# Substitutions in a minibinder against an Imm11 family protein

The target, an Imm11 family protein from Pseudomonas entomophila: MKLKFPDDKYPEKYWLKYDREVNPRHVEFLLGKRIDTKGNAILFFLKDKVSLAAISKYDFLYSDGADVVSENVAKVLNEICPDDIQLLPAIVNVNGVVLSGYYALNLLKSEPALDLENCVYSYLGEDADAPKRFEKIALLDREPSSDIFRASEKRTSIILSDRLAKEFEKASVKGIKFVSKIEGF

The starting design, a 71-residue minibinder: MSDKEYIIKQLKKLVKELDKAKSIKEKTDIFFRYFDEIEKYLNKKGLFDYPESRSDLLDIFYYYVLKKEEQ

Co-folded model of the target and the binder:
């Protein structure tokens, strides 16, 4: 298994804003359920002055909401693991210019992925399964049932099977890196 | 107090307030007050783009607002 993480060279200025006024609540992307958008696209915008050519080279665009994937990633996901994902048409508006060919990524699967005995964390609440603030993340050494899913121990952590990570590398997917652990934040 | 210690303190306060709240509306209002405060703090310090603090907030919302209401 691999943890999905932003590429080290992904510019800070390229992080998109999720339009909370018109979109579904961002947390709905954590539920593992299909989202009914009633035929509306998911709206993202960026007001910073950025090169459209440069930002368009990325296949993963990050936001303060859902992740955004290019058509290149969408094709790989639909071929390898169509049941693990929902691709929602997205509108990405960069300073008034609409970029086409993007989707908001909704993940439908969740399974155990974190080796908590080898993680370092502090408790944020008193319940045993309440969220933890992680300093170090270790992954379990086993084959997952899904190719892309949320870790049940930390639902904001996106996990890839080794198979899918390899397919993304073959497709030269930009904007993402795959790590087997997080040594510190 | 370090920035990390401040954020952890705010997250713990958020959790305590969510545990006391009764309705989804009340919990949601509490959550977004802390979410906005933490984002404002991180932006002022130039730390807004640290994904781990945003991830912690969303994990808290899922567990204390959404998951607990399903049970």
């Amino acid at each position: 298994m691999k943890l999905k993480f932003p590429d080290d060279k992904y510019p800070e200025k390229y992080w998109l804003k999720y339009d909370r006024e018109v979109n579904p609540r961002h947390v709905e992307f954590l539920l593992g359920k299909r989202i009914d958008t009633k035929g509306n696209a998911i709206l993202f915008f960026l007001k910073d002055k950025v090169s459209l050519a440069a930002i368009s080279k990325y296949d993963f665009l990050y936001s303060d909401g859902a992740d955004v994937v290019s058509e290149n990633v969408a094709k790989v996901l639909n071929e390898i693991c169509p049941d693990d994902i929902q691709l929602l048409p997205a509108i990405v508006n960069v300073n008034g210019v609409v970029l086409s060919g993007y989707y908001a990524l909704n993940l439908l699967k969740s399974e155990p992925a974190l080796d908590l005995e080898n993680c370092v964390y502090s408790y944020l609440g008193e319940d045993a399964d309440a969220p933890k603030r992680f300093e170090k993340i270790a992954l379990l050494d086993r084959e997952p049932s899904s190719d892309i899913f949320r870790a049940s121990e930390k639902r904001t952590s996106i996990i890839l099977s080794d198979r899918l990570a390899k397919e993304f590398e073959k497709a030269s997917v930009k904007g993402i890196k795959f790590v087997s652990k997080i040594e510190g934040f | 107090m370090s920035d990390k210690e401040y954020i952890i303190k705010q997250l713990k306060k958020l959790v305590k307030e969510l545990d006391k709240a009764k309705s989804i509306k009340e919990k949601t209002d509490i959550f977004f007050r802390y979410f906005d405060e933490i984002e404002k703090y991180l932006n002022k310090k130039g730390l807004f783009d640290y994904p781990e603090s945003r991830s912690d907030l969303l994990d808290i919302f899922y567990y204390y607002v959404l998951k607990k209401e399903e049970q």

The site consisted mostly of loops, along with a helical stretch bearing the target's His26, Val27, Leu30 and Leu31. It mixed nonpolar surfaces, such as Leu124 and Pro131, with charged groups, including Arg20, Asp64, Arg133 and Lys154. The binder met it mainly through helix 3, flanked by helices 1 and 2.

All structures and binding outcomes here were computed, and none was measured. Each mutant was compared with the working design, the best sequence up to that point.

## Ser55Ala

Ser55Ala left the binder about as likely to bind, by the model. Serine and alanine both rested against the target's Thr156 from helix 3, suggesting that this contact needed no hydroxyl. The starting sequence remained the working design.

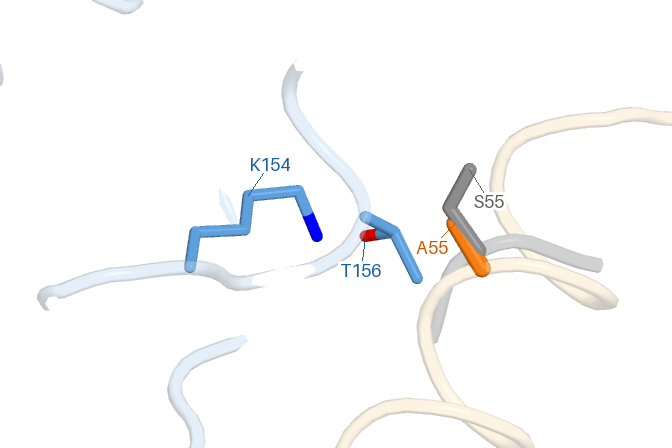
Ser55Ala beside the target's Lys154 and Thr156, with the old side chain gray, the new one orange and target residues blue. In every panel, a dashed line is a polar contact in that particular model; a bond that most other predictions lack is treated as absent in the text.

## Phe32Leu

The model saw little difference with Phe32Leu. In helix 2, phenylalanine had only grazed the target's Arg20, and the smaller leucine made no lasting contact. There was apparently little to lose, and phenylalanine stayed.

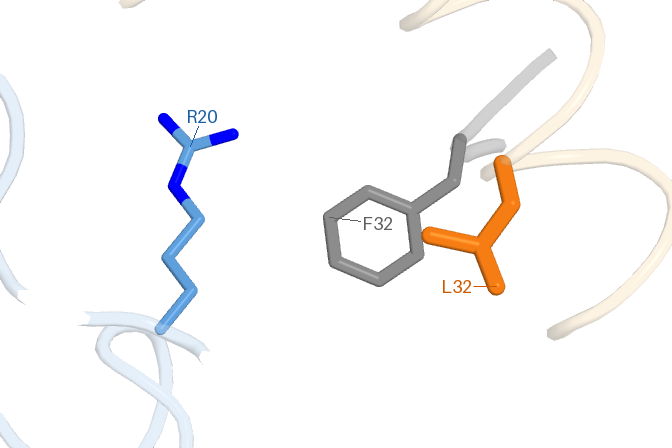
Phe32Leu with the target's Arg20.

## Pro51Met

Pro51Met made the binder more likely to bind, by the model, and the mutant became the working design. Proline, early in helix 3, had scarcely reached the target's Trp15, whereas methionine packed against it. A long, flexible, nonpolar side chain suits an aromatic face, which may explain the gain.

Nearby, the binder's Leu47 settled against the target's Glu12 and Trp15, and its Tyr50 against Asp64. Some packing on the target's Arg20, His26 and Leu31 was lost, so the effect extended beyond position 51.

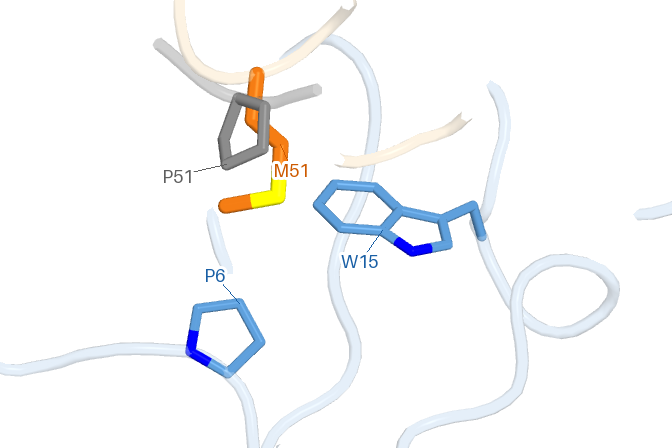
Pro51Met with the target's Pro6 and Trp15.

## Glu39Arg

Despite reversing a charge, Glu39Arg left the predicted likelihood of binding about the same and was not kept. This helix 2 glutamate had formed a salt bridge with the target's Arg20 while lying near the like-charged Asp64. Arginine gave up the bridge and sat near Arg20, another like charge. Glutamate's attraction and repulsion may have largely cancelled.

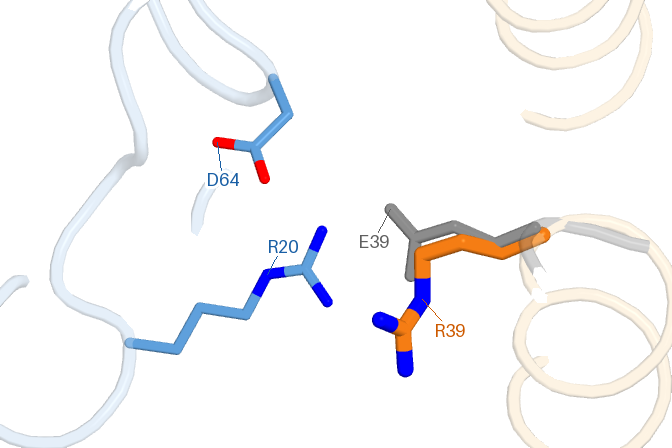
Glu39Arg with the target's Arg20 and Asp64.

## Leu47Ile

With Leu47Ile, the model judged binding no more or less likely. Like leucine, isoleucine packed against the target's Glu12 and Trp15 from helix 3 and made a backbone hydrogen bond to Glu12. The change in branching seemed unimportant, and leucine was retained.

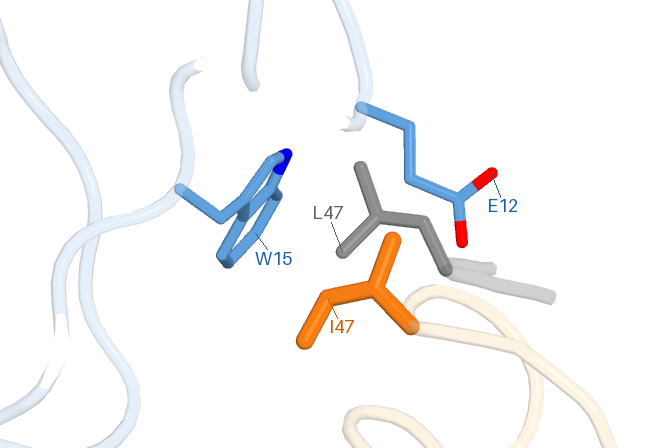
Leu47Ile with the target's Glu12 and Trp15.

## Glu39Trp

Glu39Trp was less likely to bind, by the model, and was dropped. Tryptophan lay against the target's Asp64 and made no salt bridge to Arg20, while the binder's Arg54 lost a hydrogen bond to the target's His26. Arginine had given up the same bridge without a penalty, so a bulky, rigid ring in these charged surroundings was the more plausible problem.

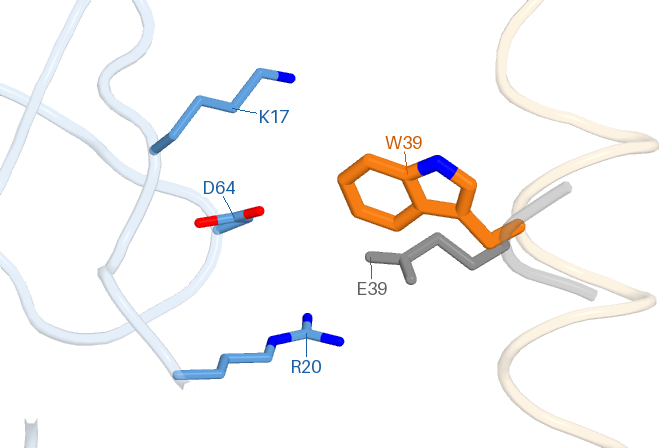
Glu39Trp with the target's Lys17, Arg20 and Asp64.

## Met51Glu

The model rated Met51Glu less likely to bind, so methionine stayed. Glutamate still reached the target's Trp15, although the hydrogen bond from the binder's Arg54 to the target's His26 was lost here too. Reach alone was evidently not enough. A carboxylate is costly to strip of water and probably suited the aromatic surface less well than methionine.

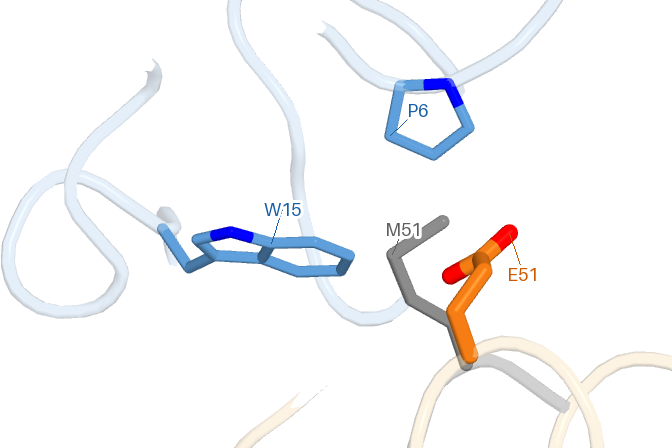
Met51Glu with the target's Pro6 and Trp15.

## Leu58Asn

Leu58Asn came out about as likely to bind in the model and was set aside. In helix 3, leucine had packed against the target's Leu30 and Thr156, while asparagine hydrogen-bonded to His26 instead. The salt bridge to the target's Arg20 also passed from the binder's Glu39 to its Asp36. The new contacts may have offset the lost packing.

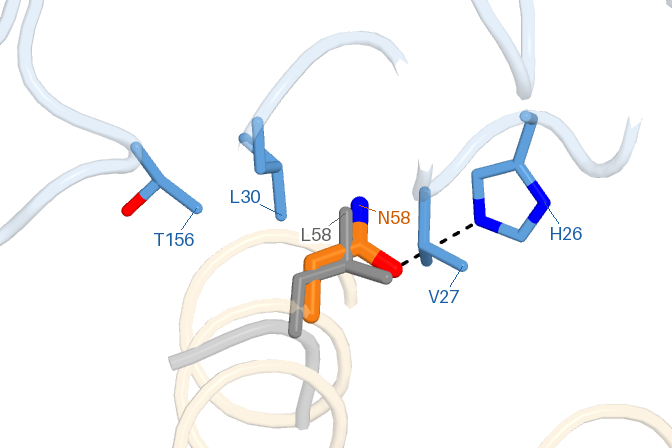
Leu58Asn with the target's His26, Val27, Leu30 and Thr156.

## Leu47Phe

Predicted binding was essentially unchanged by Leu47Phe. The ring preserved leucine's packing on the target's Glu12 and Trp15, but the backbone hydrogen bond to Glu12 disappeared. The position apparently had room for an aromatic group without rewarding it, so leucine remained.

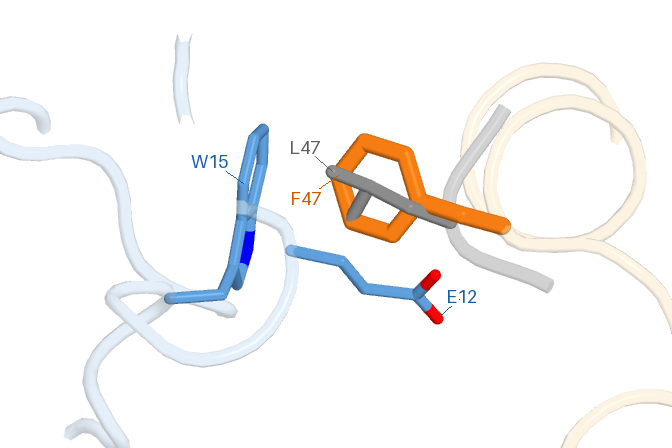
Leu47Phe with the target's Glu12 and Trp15.

## Leu47Tyr

Leu47Tyr was likewise about as likely to bind, by the model, and was not adopted. Tyrosine kept the backbone hydrogen bond to the target's Glu12 but lost the packing on Glu12 and Trp15. Together with the phenylalanine mutant, this suggested that neither interaction was indispensable on its own.

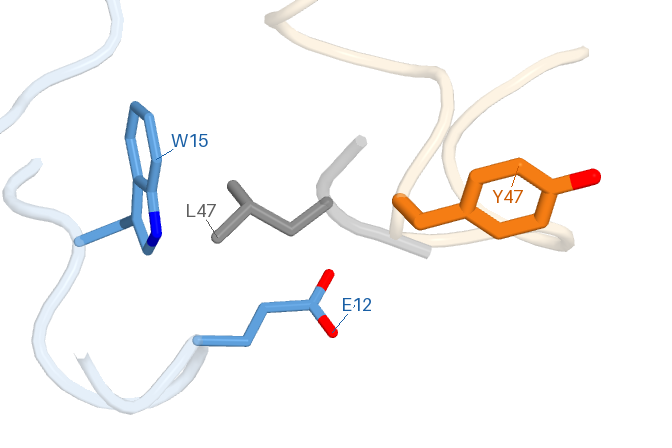
Leu47Tyr with the target's Glu12 and Trp15.

## Glu70Leu

By the model, Glu70Leu neither raised nor lowered the chance of binding appreciably. At the end of helix 3, glutamate had only brushed the target's Leu31 and Lys33 in the working design. Leucine packed against Lys33, whose side chain is largely hydrocarbon, but this peripheral contact seemed to add little. Glutamate was kept.

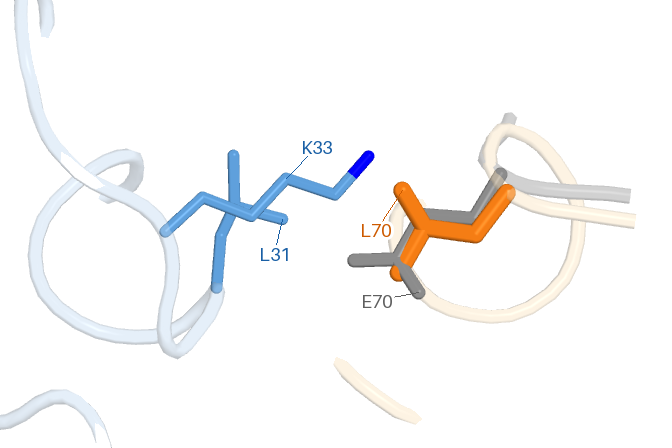
Glu70Leu with the target's Leu31 and Lys33.

## Ser55Ala alongside Met51

Tried with Met51 in place, Ser55Ala again left the modelled chance of binding level. Alanine preserved serine's contact with the target's Thr156. Serine stayed, although its hydroxyl appeared dispensable in both backgrounds.

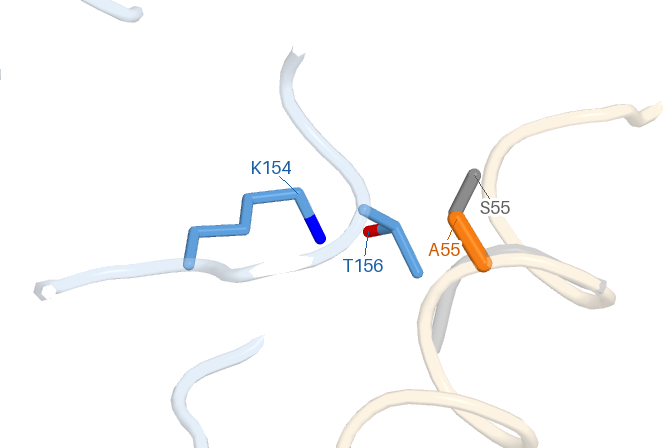
Ser55Ala with the target's Lys154 and Thr156.

## Glu39Met

The Glu39Met mutant was about as likely to bind as the working design, according to the model, and was not carried forward. Methionine made no persistent target contact, and the binder's Asp36 took over the salt bridge to the target's Arg20.

The hydrogen bond between the binder's Arg54 and the target's His26 vanished here without a penalty, so its loss alone was unlikely to explain Glu39Trp or Met51Glu.

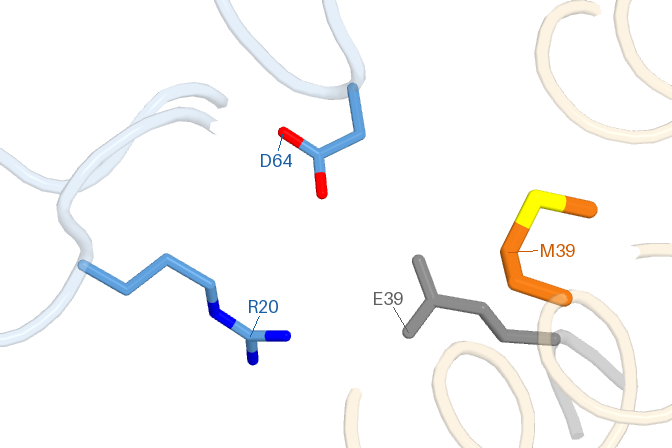
Glu39Met with the target's Arg20 and Asp64.

## Glu70Phe

Glu70Phe made no real difference to the predicted chance of binding. Phenylalanine packed against the target's Leu31 and Lys33, which glutamate had only skimmed, while the binder's Leu11 lost contact with the target's Leu124. As with leucine, extra packing at the helix tip brought no net benefit, and glutamate remained.

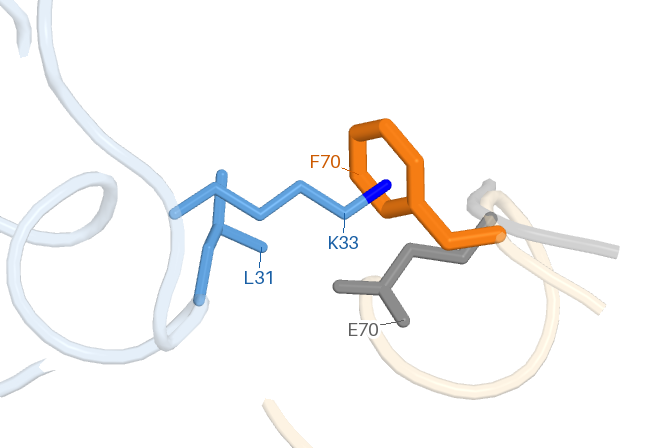
Glu70Phe with the target's Leu31 and Lys33.

## Ile60Lys

Ile60Lys made the binder far less likely to bind, by the model, and was discarded. From the middle of helix 3, isoleucine had packed against the target's Leu124 and Pro131. Lysine touched the same residues but brought a positive charge to this nonpolar patch, probably at a high cost in lost hydration. The binder's Asp56 also lost its salt bridge to the target's Lys154.

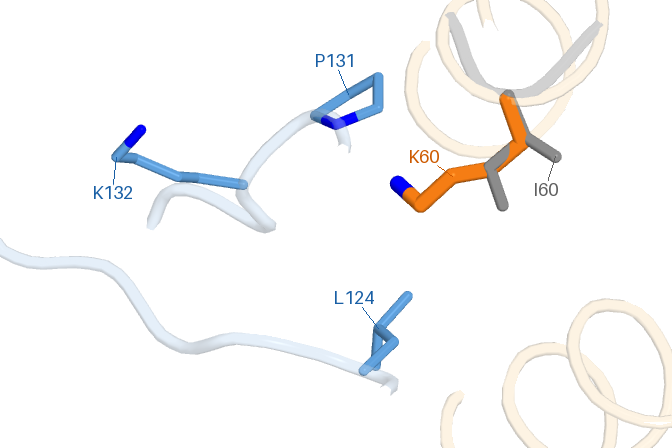
Ile60Lys with the target's Leu124, Pro131 and Lys132.

## Leu11Ile

For Leu11Ile, the model found binding about equally likely, and leucine was retained. Both side chains reached from helix 1 to the target's Leu124. Other contacts shifted, including the loss of Ile60's packing on that target residue, but the nonpolar character of position 11 was conserved, which may explain the tolerance.

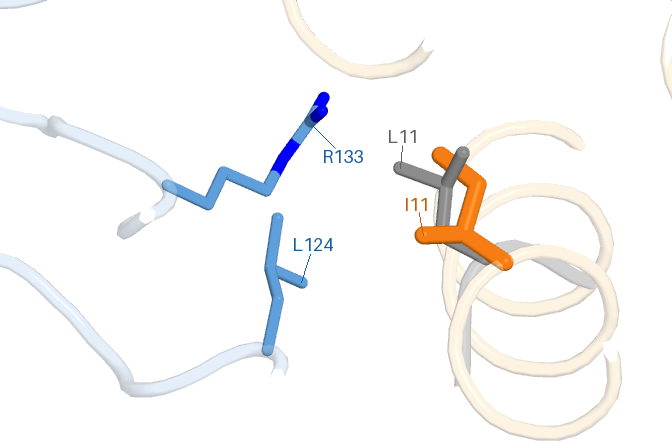
Leu11Ile with the target's Leu124 and Arg133.

## Tyr64Phe

Tyr64Phe was more likely to bind, by the model, and became the working design. This helix 3 tyrosine had made only glancing contact with the target's Gly125, Ala130 and Pro131, whereas phenylalanine packed against Pro131. Removing the hydroxyl may have let the ring sit more comfortably on the nonpolar proline.

Elsewhere, the binder's Lys12 and Leu47 gained contacts with the target's Leu124 and Tyr10, respectively, and Met51 lost its packing on the target's Trp15. The gain may therefore have involved a broader adjustment.

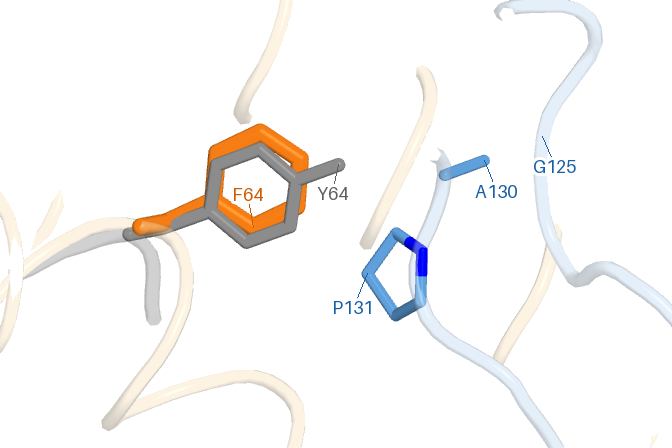
Tyr64Phe with the target's Gly125, Ala130 and Pro131.

## Asp49Phe

Asp49Phe left the likelihood of binding much the same in the model. Although it lay in helix 3, neither aspartate nor phenylalanine held a contact with the target. The added ring apparently had no partner, and aspartate stayed.

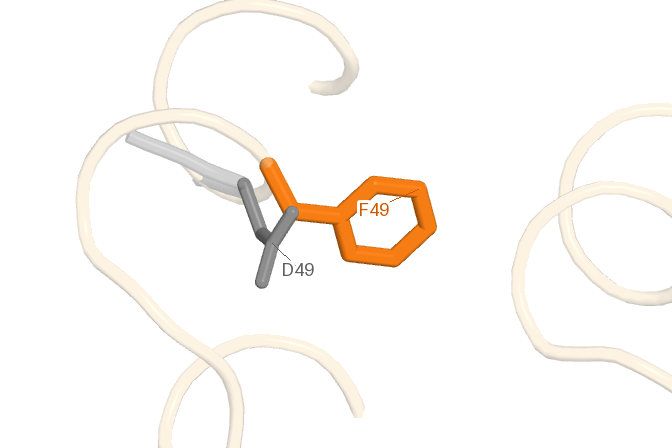
Asp49Phe, with no target residue near enough to be drawn.

## The final design

The best design carried Pro51Met and Tyr64Phe. By the model, it was far more likely to bind than the starting design, and its interface was predicted with confidence.

Its sequence: MSDKEYIIKQLKKLVKELDKAKSIKEKTDIFFRYFDEIEKYLNKKGLFDYMESRSDLLDIFYYFVLKKEEQ

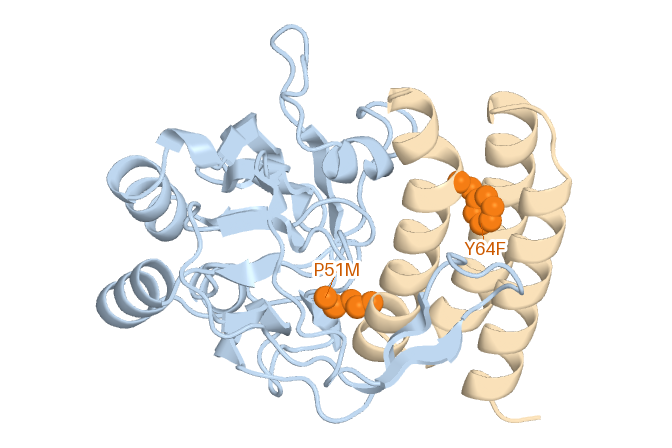
The final complex, with the target pale blue, the binder pale orange and the side chains at positions 51 and 64 as orange spheres.

## What this target wants from a binder

The predictions favored nonpolar side chains on the target's Leu124 and Pro131. The binder's Leu11, Val15, Ile60 and Phe64 covered this patch. Phenylalanine outperformed tyrosine at position 64, and isoleucine could replace leucine at 11.

At position 51, the predictions favored methionine over proline or glutamate. In the final model it lay against the target's Pro6 and Tyr62, while the binder's Leu47 and Tyr50 covered Trp15. This suggested a preference for a flexible nonpolar group in that region, with no single required partner.

Other modelled contacts were never tested by substitution. The binder's Glu52 and Asp56 paired with the target's Arg133, and Asp59 with Lys154 and Thr156, suggesting a need for acidic side chains there. The binder's Phe61 and Leu66 supplied nonpolar packing for the target's Val27, Leu30 and Leu31.

Binder positions 32, 47, 49, 55, 58 and 70 tolerated the substitutions tried without benefiting from them, and position 39 accepted arginine or methionine. The predictions argued against tryptophan at 39, glutamate at 51 and, most strongly, lysine at 60.